The target is the UPF0102 protein SAMN02745196_00321, or possibly one domain of it. The site is mostly helical, bordered by loops and strands, and the binder is a nanobody of 122 residues.

Target sequence: MKCFNKSIGSYGEDLAENYLRNLGYIILDKNFRCNLGEIDLVCKYKDIICFIEVKSRFSNNFGYPCESIGIAKQNQLIRLSKYYITKFNLRNFNCRFDALEVSFDMNYSTPIINFIQDAFRLY

Starting nanobody: EVQLQASGGGFVQPGGSLRLSCAASGAIFVIVAMGWFRQAPGKEREFVSAIIATPTGKHYYADSVKGRFTISRDNSKNTVYLQMNSLRAEDTATYYCAWLKVEPSGQLKTYWGQGTQVTVSS

Co-folded model of the target and the binder:
Amino acid sequence: MKCFNKSIGSYGEDLAENYLRNLGYIILDKNFRCNLGEIDLVCKYKDIICFIEVKSRFSNNFGYPCESIGIAKQNQLIRLSKYYITKFNLRNFNCRFDALEVSFDMNYSTPIINFIQDAFRLY
Amino acid sequence: EVQLQASGGGFVQPGGSLRLSCAASGAIFVIVAMGWFRQAPGKEREFVSAIIATPTGKHYYADSVKGRFTISRDNSKNTVYLQMNSLRAEDTATYYCAWLKVEPSGQLKTYWGQGTQVTVSS
Repeated sequence: MKCFNKSIGSYGEDLAENYLRNLGYIILDKNFRCNLGEIDLVCKYKDIICFIEVKSRFSNNFGYPCESIGIAKQNQLIRLSKYYITKFNLRNFNCRFDALEVSFDMNYSTPIINFIQDAFRLY
Repeated sequence: EVQLQASGGGFVQPGGSLRLSCAASGAIFVIVAMGWFRQAPGKEREFVSAIIATPTGKHYYADSVKGRFTISRDNSKNTVYLQMNSLRAEDTATYYCAWLKVEPSGQLKTYWGQGTQVTVSS
């Protein structure tokens, strides 16, 4: 496997991180891991803590919508967010769960970001 | 608007070196990444290298140029460079710089330079 092919996920995550930073998001954590799983990005935007799932893919299906985060992953993110908020004493902030997709053409020349805020909600 | 001026191309023998420059002017803010692409006659434009526009900016290279090409930047001049060493005939192409910016709409937009020709021939 060529080095670049192995790093498309890494390149996509770096683009996503800097995209969010340029929108005014403060990056709190990247690839936060614990016994409950992993969170791709944890950000702060104004007074909201955002837990963001990042996906990178080739744009080989024109018209395909960005897929929602599946129920199992939603439940995992909810548990992780509660752990994170308690660990870092963030109880005074509202939280949000987001999805961010980076789509590459075959030439990597025109990446597209689809950023879905509030991709799912707590009940 | 972002205007890109690429330069530094030329004719060189195999094994030689060239340094490309891409200077940006205009609305140079909210830049996510900068990079280089190339297009040989009759072929599609292909990725060469990119740098993420952060203080620790990571560098990315196509497998075909890794170890021979080095991307760098000078933020004080709003300029991105491509140092090309150990050049081969297969590196012959028009080289384009590209800057990736977040527009007010929140969409990414790629700005392209006009290109600079690199010809490697013995």

Numbering runs sequentially along each chain and follows no antibody scheme. Every structure and every effect on binding described here is a computational prediction, with no measurement behind it. All substitutions are in the nanobody, and each variant is compared with the parent sequence, meaning the best design so far.

## Variant 1

What happens when T54Y/G106N puts larger residues into both CDR2 and CDR3?

Result: The modelled interface deteriorates sharply. In the parent, T54 rests against target N18, and the backbone of G106 hydrogen-bonds to target Y19. The variant binds in a different predicted orientation. Y54 lies against target L15, T110 and P111, with a backbone hydrogen bond to Y11, while N106 moves to target R57 and F58. These new contacts replace the old arrangement, and neither substitution can be blamed separately.

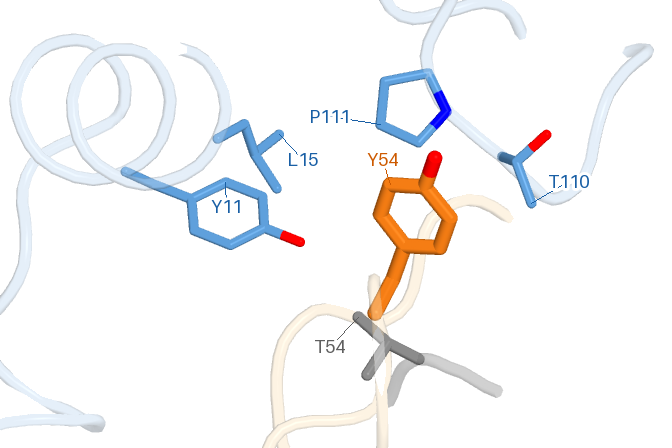
T54Y is overlaid on the parent near target Y11, L15, T110 and P111, with the old side chain gray, the new one orange and target residues blue. Only one of the repeated predictions is pictured each time, with dashes for its possible hydrogen bonds; only those that persist from model to model count as bonds in the text.

## Variant 2

How does G106Y fare, placing an aromatic ring in CDR3?

Result: It is predicted to be very harmful. The parent's glycine bonds to target Y19 through its backbone, whereas the tyrosine variant has no reliable placement. Glycine permits close approach and unusual backbone angles, and either may be needed here.

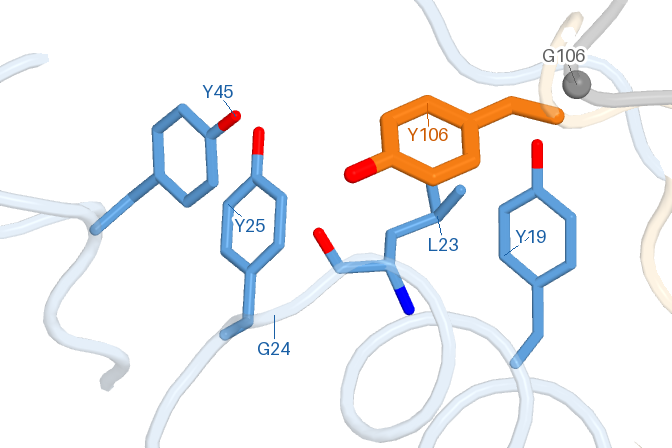
G106Y is overlaid on the parent near target Y19, L23, G24, Y25 and Y45.

## Variant 3

What follows from V32W/L108Q, which enlarges a CDR1 residue and makes a CDR3 residue polar?

Result: A large predicted loss follows. Parent V32 touches target L15 and N18 and forms a backbone hydrogen bond to N18, while L108 lies against target Y19, P111 and I113. The model cannot position the variant with confidence. Tryptophan may crowd the helix, or glutamine may suit the hydrophobic patch poorly.

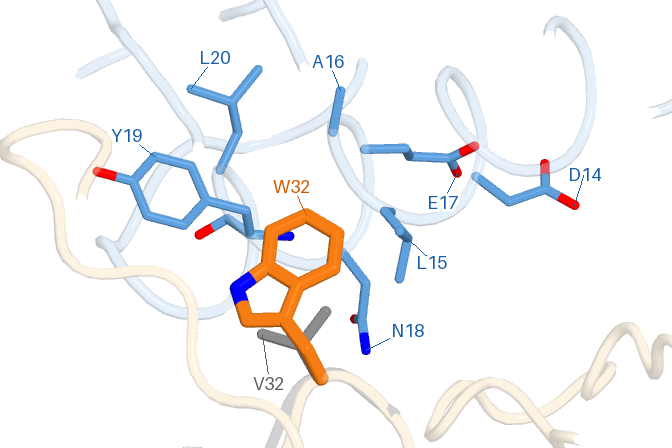
V32W is overlaid on the parent beside target residues D14 through L20.

## Variant 4

What do the modest enlargements of V32I/A53T do in CDR1 and CDR2?

Result: Predicted affinity decreases greatly. I32 keeps valine's contacts and also reaches target Y19 and N22. T53 hydrogen-bonds to target N18, which A53 engaged through its backbone. Elsewhere, however, binder I31 loses its hydrogen bond to target N22, binder T110 loses its bond to target S109, and binder F47 leaves target F4. The extra bulk may shift the whole nanobody, so that local additions cost contacts farther away.

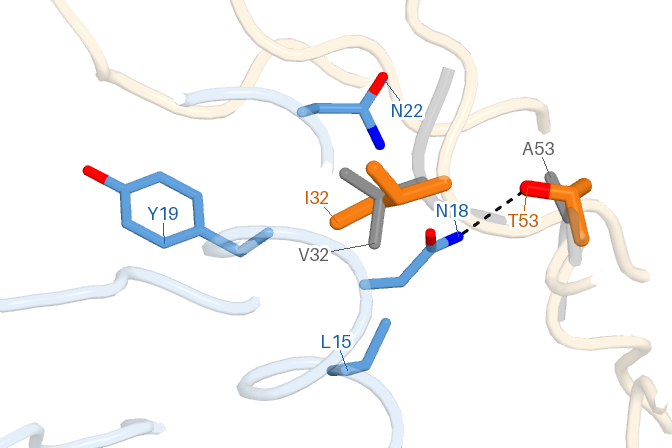
V32I/A53T is shown with target L15, N18, Y19 and N22.

## Variant 5

Does it matter if I52L swaps a CDR2 residue for its isomer?

Result: The variant is far less likely to bind, by the model. I52 nestles among target Y11, D14, L15 and N18, but with leucine no dependable complex emerges. The two side chains share size and hydrophobicity and branch at different carbons, which suggests that this spot is sensitive to shape.

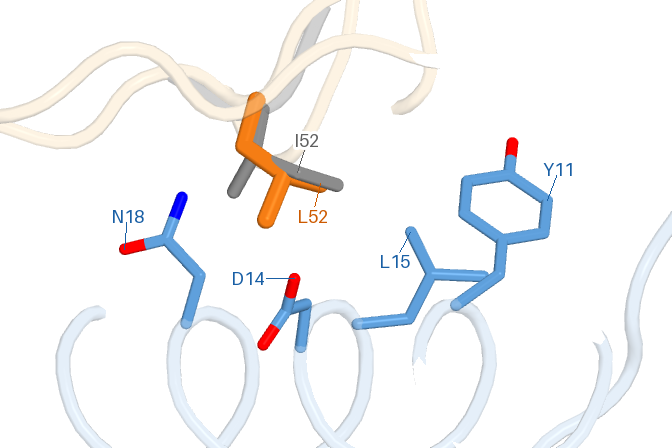
I52L is overlaid on the parent among target Y11, D14, L15 and N18.

## Variant 6

How does CDR1 respond to I31R/V32L, a positive charge beside a longer hydrophobic residue?

Result: The modelled interface deteriorates severely. The parent's backbone bonds to target N22 at position 31 and to N18 at position 32, where valine also touches L15. The variant's placement is uncertain. Either substitution might disturb this close fit between loop and helix.

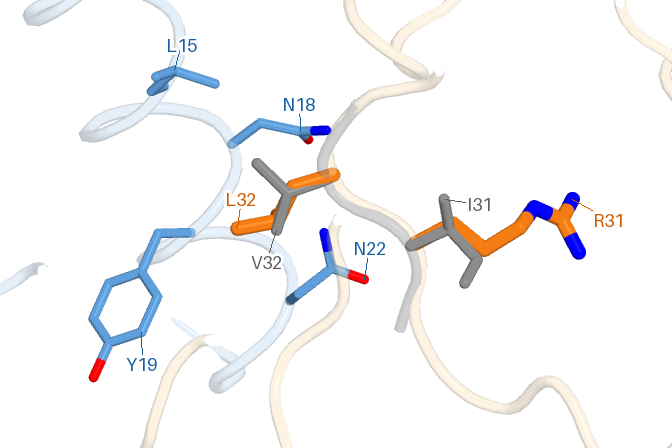
I31R/V32L is overlaid on the parent near target L15, N18, Y19 and N22.

## Variant 7

What is the effect of T110F, toward the end of CDR3?

Result: The predicted loss is large. Binder T110 hydrogen-bonds to the backbone of target S109, and with phenylalanine the model finds no convincing arrangement. The ring has no hydroxyl to offer that loop and needs much more room, and either difference could matter.

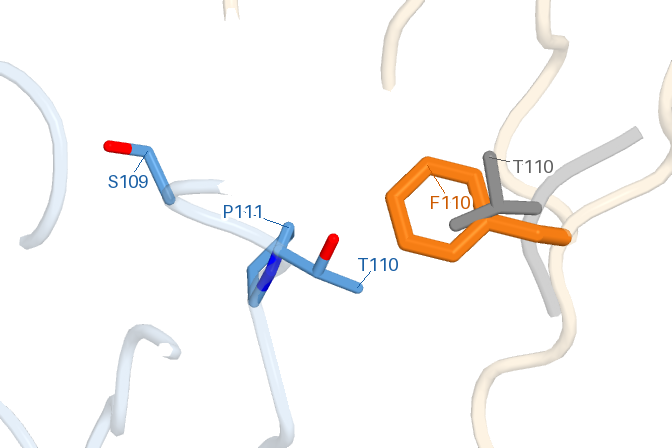
T110F is shown with target S109, T110 and P111.

## Variant 8

What about G106I, which gives this CDR3 position a branched aliphatic side chain?

Result: This is predicted to be highly harmful. Where glycine supplies a backbone bond to target Y19, isoleucine leaves the complex unresolved. Asparagine, tyrosine and isoleucine differ widely, yet all appear in much poorer variants, pointing to a need for glycine's small size or flexibility.

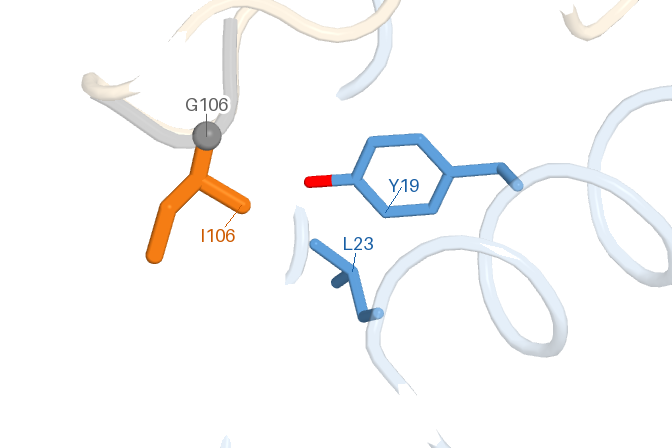
G106I is shown with target Y19 and L23.

## Variant 9

How does the design respond when V102F brings a ring into CDR3?

Result: Predicted affinity decreases steeply. V102 sits against target Y19, but the phenylalanine variant cannot be placed reliably. Aromatic rings often pair well, provided they have space and a suitable angle. This position may offer neither.

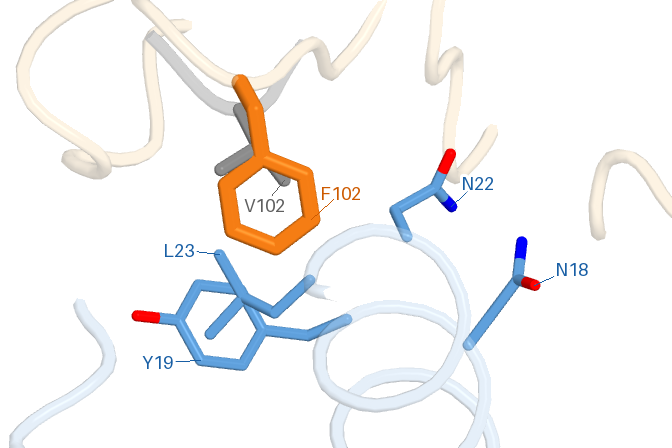
V102F is overlaid on the parent near target N18, Y19, N22 and L23.

## Variant 10

Where does V32I/T110N lead, with a larger residue in CDR1 and a different polar group in CDR3?

Result: It leads to a heavy predicted loss. Parent V32 meets target L15 and N18, and binder T110 bonds to the backbone of target S109, but the variant has no trustworthy binding geometry. Asparagine can form hydrogen bonds, though its reach differs from threonine's. V32I also appears in an earlier, much poorer variant, so either substitution could be responsible.

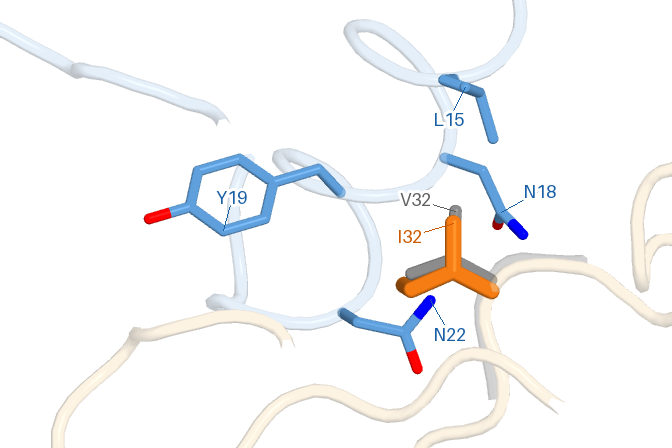
V32I is shown with target L15, N18, Y19 and N22.

## Variant 11

What happens when V30G removes a side chain from CDR1?

Result: The modelled interface improves, and this variant becomes the parent sequence. V30 rests against target N22, which G30 only grazes, and binder I31 loses its backbone bond to that same residue. The contacts therefore do not explain the gain. One possibility is that valine's branched, hydrophobic side chain is awkward beside this polar residue.

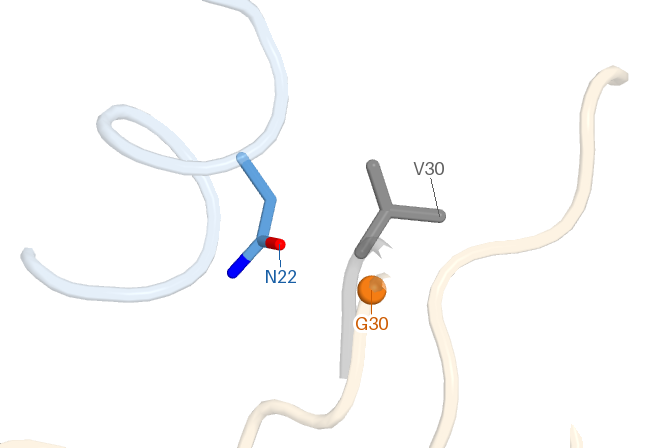
V30G is shown with target N22.

## Variant 12

With V30G in place, how does L108R fare in CDR3?

Result: The nanobody is much less likely to bind, by the model. Leucine covers the largely hydrophobic patch of target Y19, P111 and I113, while the arginine variant settles into no clear position. Burying a charge there would probably be costly, and the earlier glutamine variant is consistent with a preference for nonpolar residues.

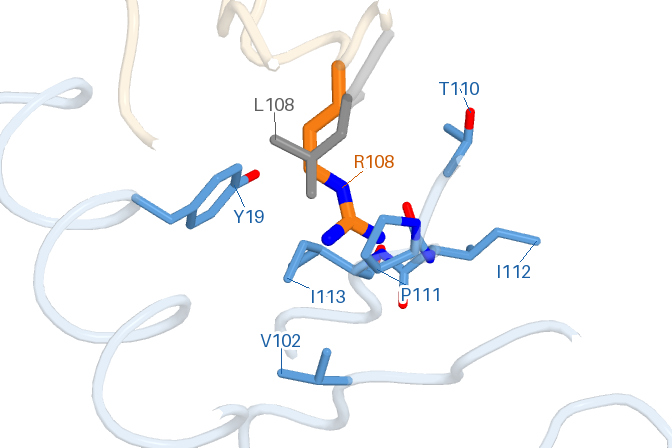
L108R is overlaid on the parent near target Y19, V102, T110, P111, I112 and I113.

## Variant 13

What comes of I52K/L100M, with lysine in CDR2 and methionine in CDR3?

Result: The pair is predicted to be very harmful. Parent I52 fits among target Y11, D14, L15 and N18, and L100 touches target P111, but the variant's docking is doubtful. Lysine could in principle pair with D14, yet it lacks isoleucine's compact shape. That fits the I52L outcome, although methionine may also contribute.

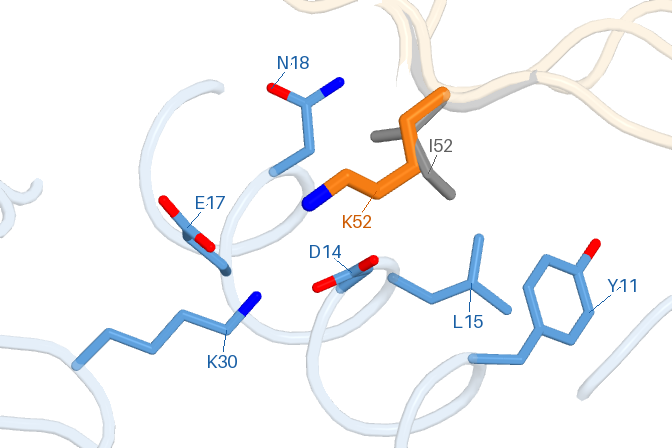
I52K is overlaid on the parent near target Y11, D14, L15, E17, N18 and K30.

## Variant 14

What does I31N do by making a CDR1 residue polar?

Result: It is predicted to be harmless, with no clear gain, so the parent stays. I31 only brushes target N18 and N22, whereas N31 makes a backbone hydrogen bond to N22. Isoleucine makes that bond too in the starting design, suggesting that it depends on how the loop sits and is not decisive by itself.

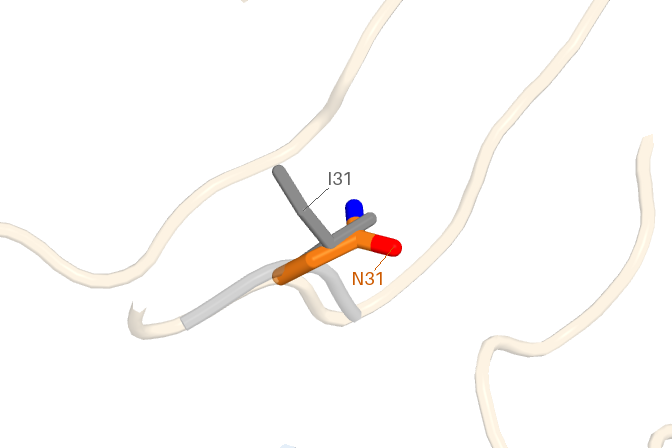
I31N is shown with no target residue close enough to be drawn.

## Variant 15

How does G30N/V32N fare, placing two amides in CDR1?

Result: Predicted affinity increases, and both substitutions enter the parent sequence. N30 rests against target N22, which glycine scarcely reaches. N32 keeps valine's backbone bond to target N18, lies against N18 and Y19, and adds hydrogen bonds to the backbone of target L15 and Y19. Binder I31 also regains its bond to N22. A small amide plausibly suits the helix by bonding to its main chain without much bulk, but neither substitution is tested alone.

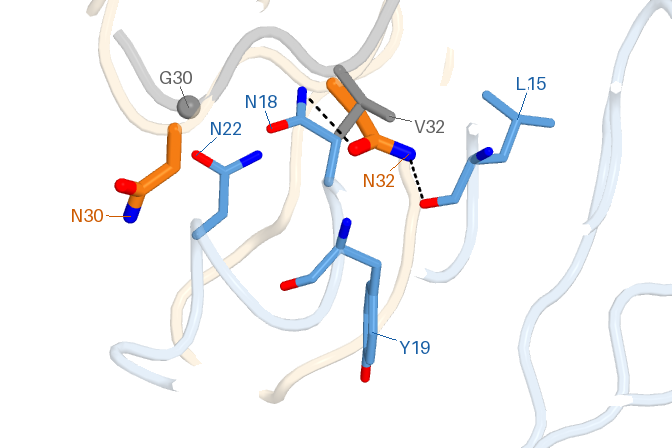
G30N/V32N is shown with target L15, N18, Y19 and N22.

## Variant 16

What is the effect of V102I, one extra carbon in CDR3?

Result: Predicted affinity is essentially unchanged, and the parent is kept. Both valine and isoleucine touch target Y19 and N22. Binder N32 gains a contact with target L15, while N30 loses its contact with target N22 and I31 its bond there. The position seems to accommodate a slight enlargement, unlike the jump to phenylalanine.

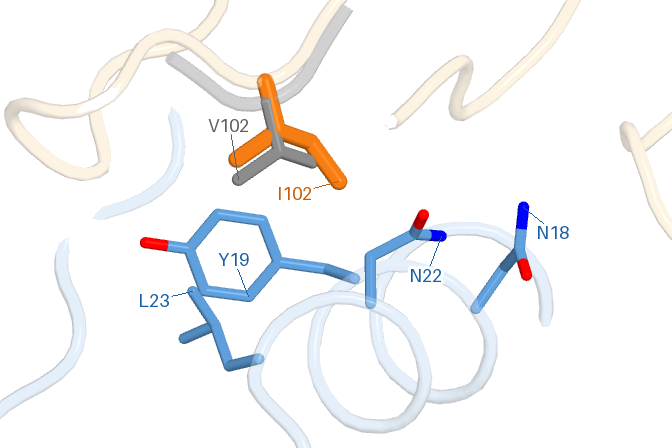
V102I is shown with target N18, Y19, N22 and L23.

## What the target wants

The best design overall is variant 15, which carries V30N/V32N relative to the start. It is a predicted gain over the starting nanobody, and its interface is modelled with confidence.

Final sequence: EVQLQASGGGFVQPGGSLRLSCAASGAIFNINAMGWFRQAPGKEREFVSAIIATPTGKHYYADSVKGRFTISRDNSKNTVYLQMNSLRAEDTATYYCAWLKVEPSGQLKTYWGQGTQVTVSS

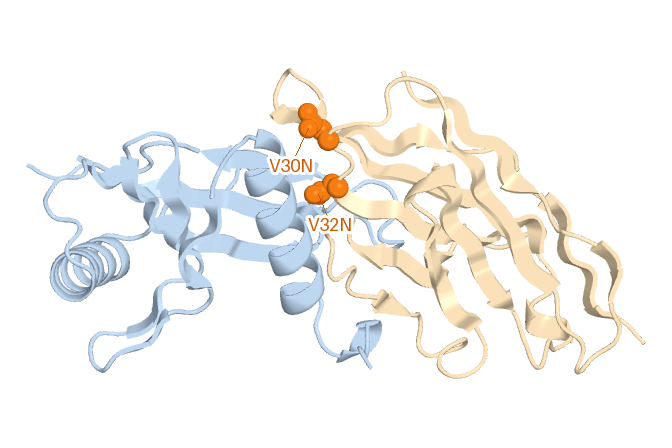
The final complex has the target in pale blue, the binder in pale orange and the side chains that differ from the start as orange spheres.

Along the target helix, the predictions favor compact side chains and hydrogen bonding. Binder N30 and N32 together suit the stretch from target L15 to N22, and position 31 accepts isoleucine or asparagine. Isoleucine is preferred at 52, among target Y11, D14, L15 and N18. Around target Y19, the model favors glycine at 106, valine or isoleucine at 102, and leucine at 108. Threonine at 110 supplies a bond to the backbone of target S109.

Other supporting residues are never varied here. Binder F37, F47 and W112 lie against target F4, Y108 and S109 between them, and the backbone of R45 bonds to target N107. Binder Y60 hydrogen-bonds to target D14, and K58 forms a salt bridge with it despite sitting near the like charge of target K30.

The predictions argue against aromatic rings at 102, 106 and 110, a charge at 108, and even subtle reshaping at 52. Larger hydrophobic residues at 32 are also suspect, though they appear only alongside other substitutions. Overall, the model favors preserving the close CDR2 and CDR3 fit while presenting small polar side chains from CDR1.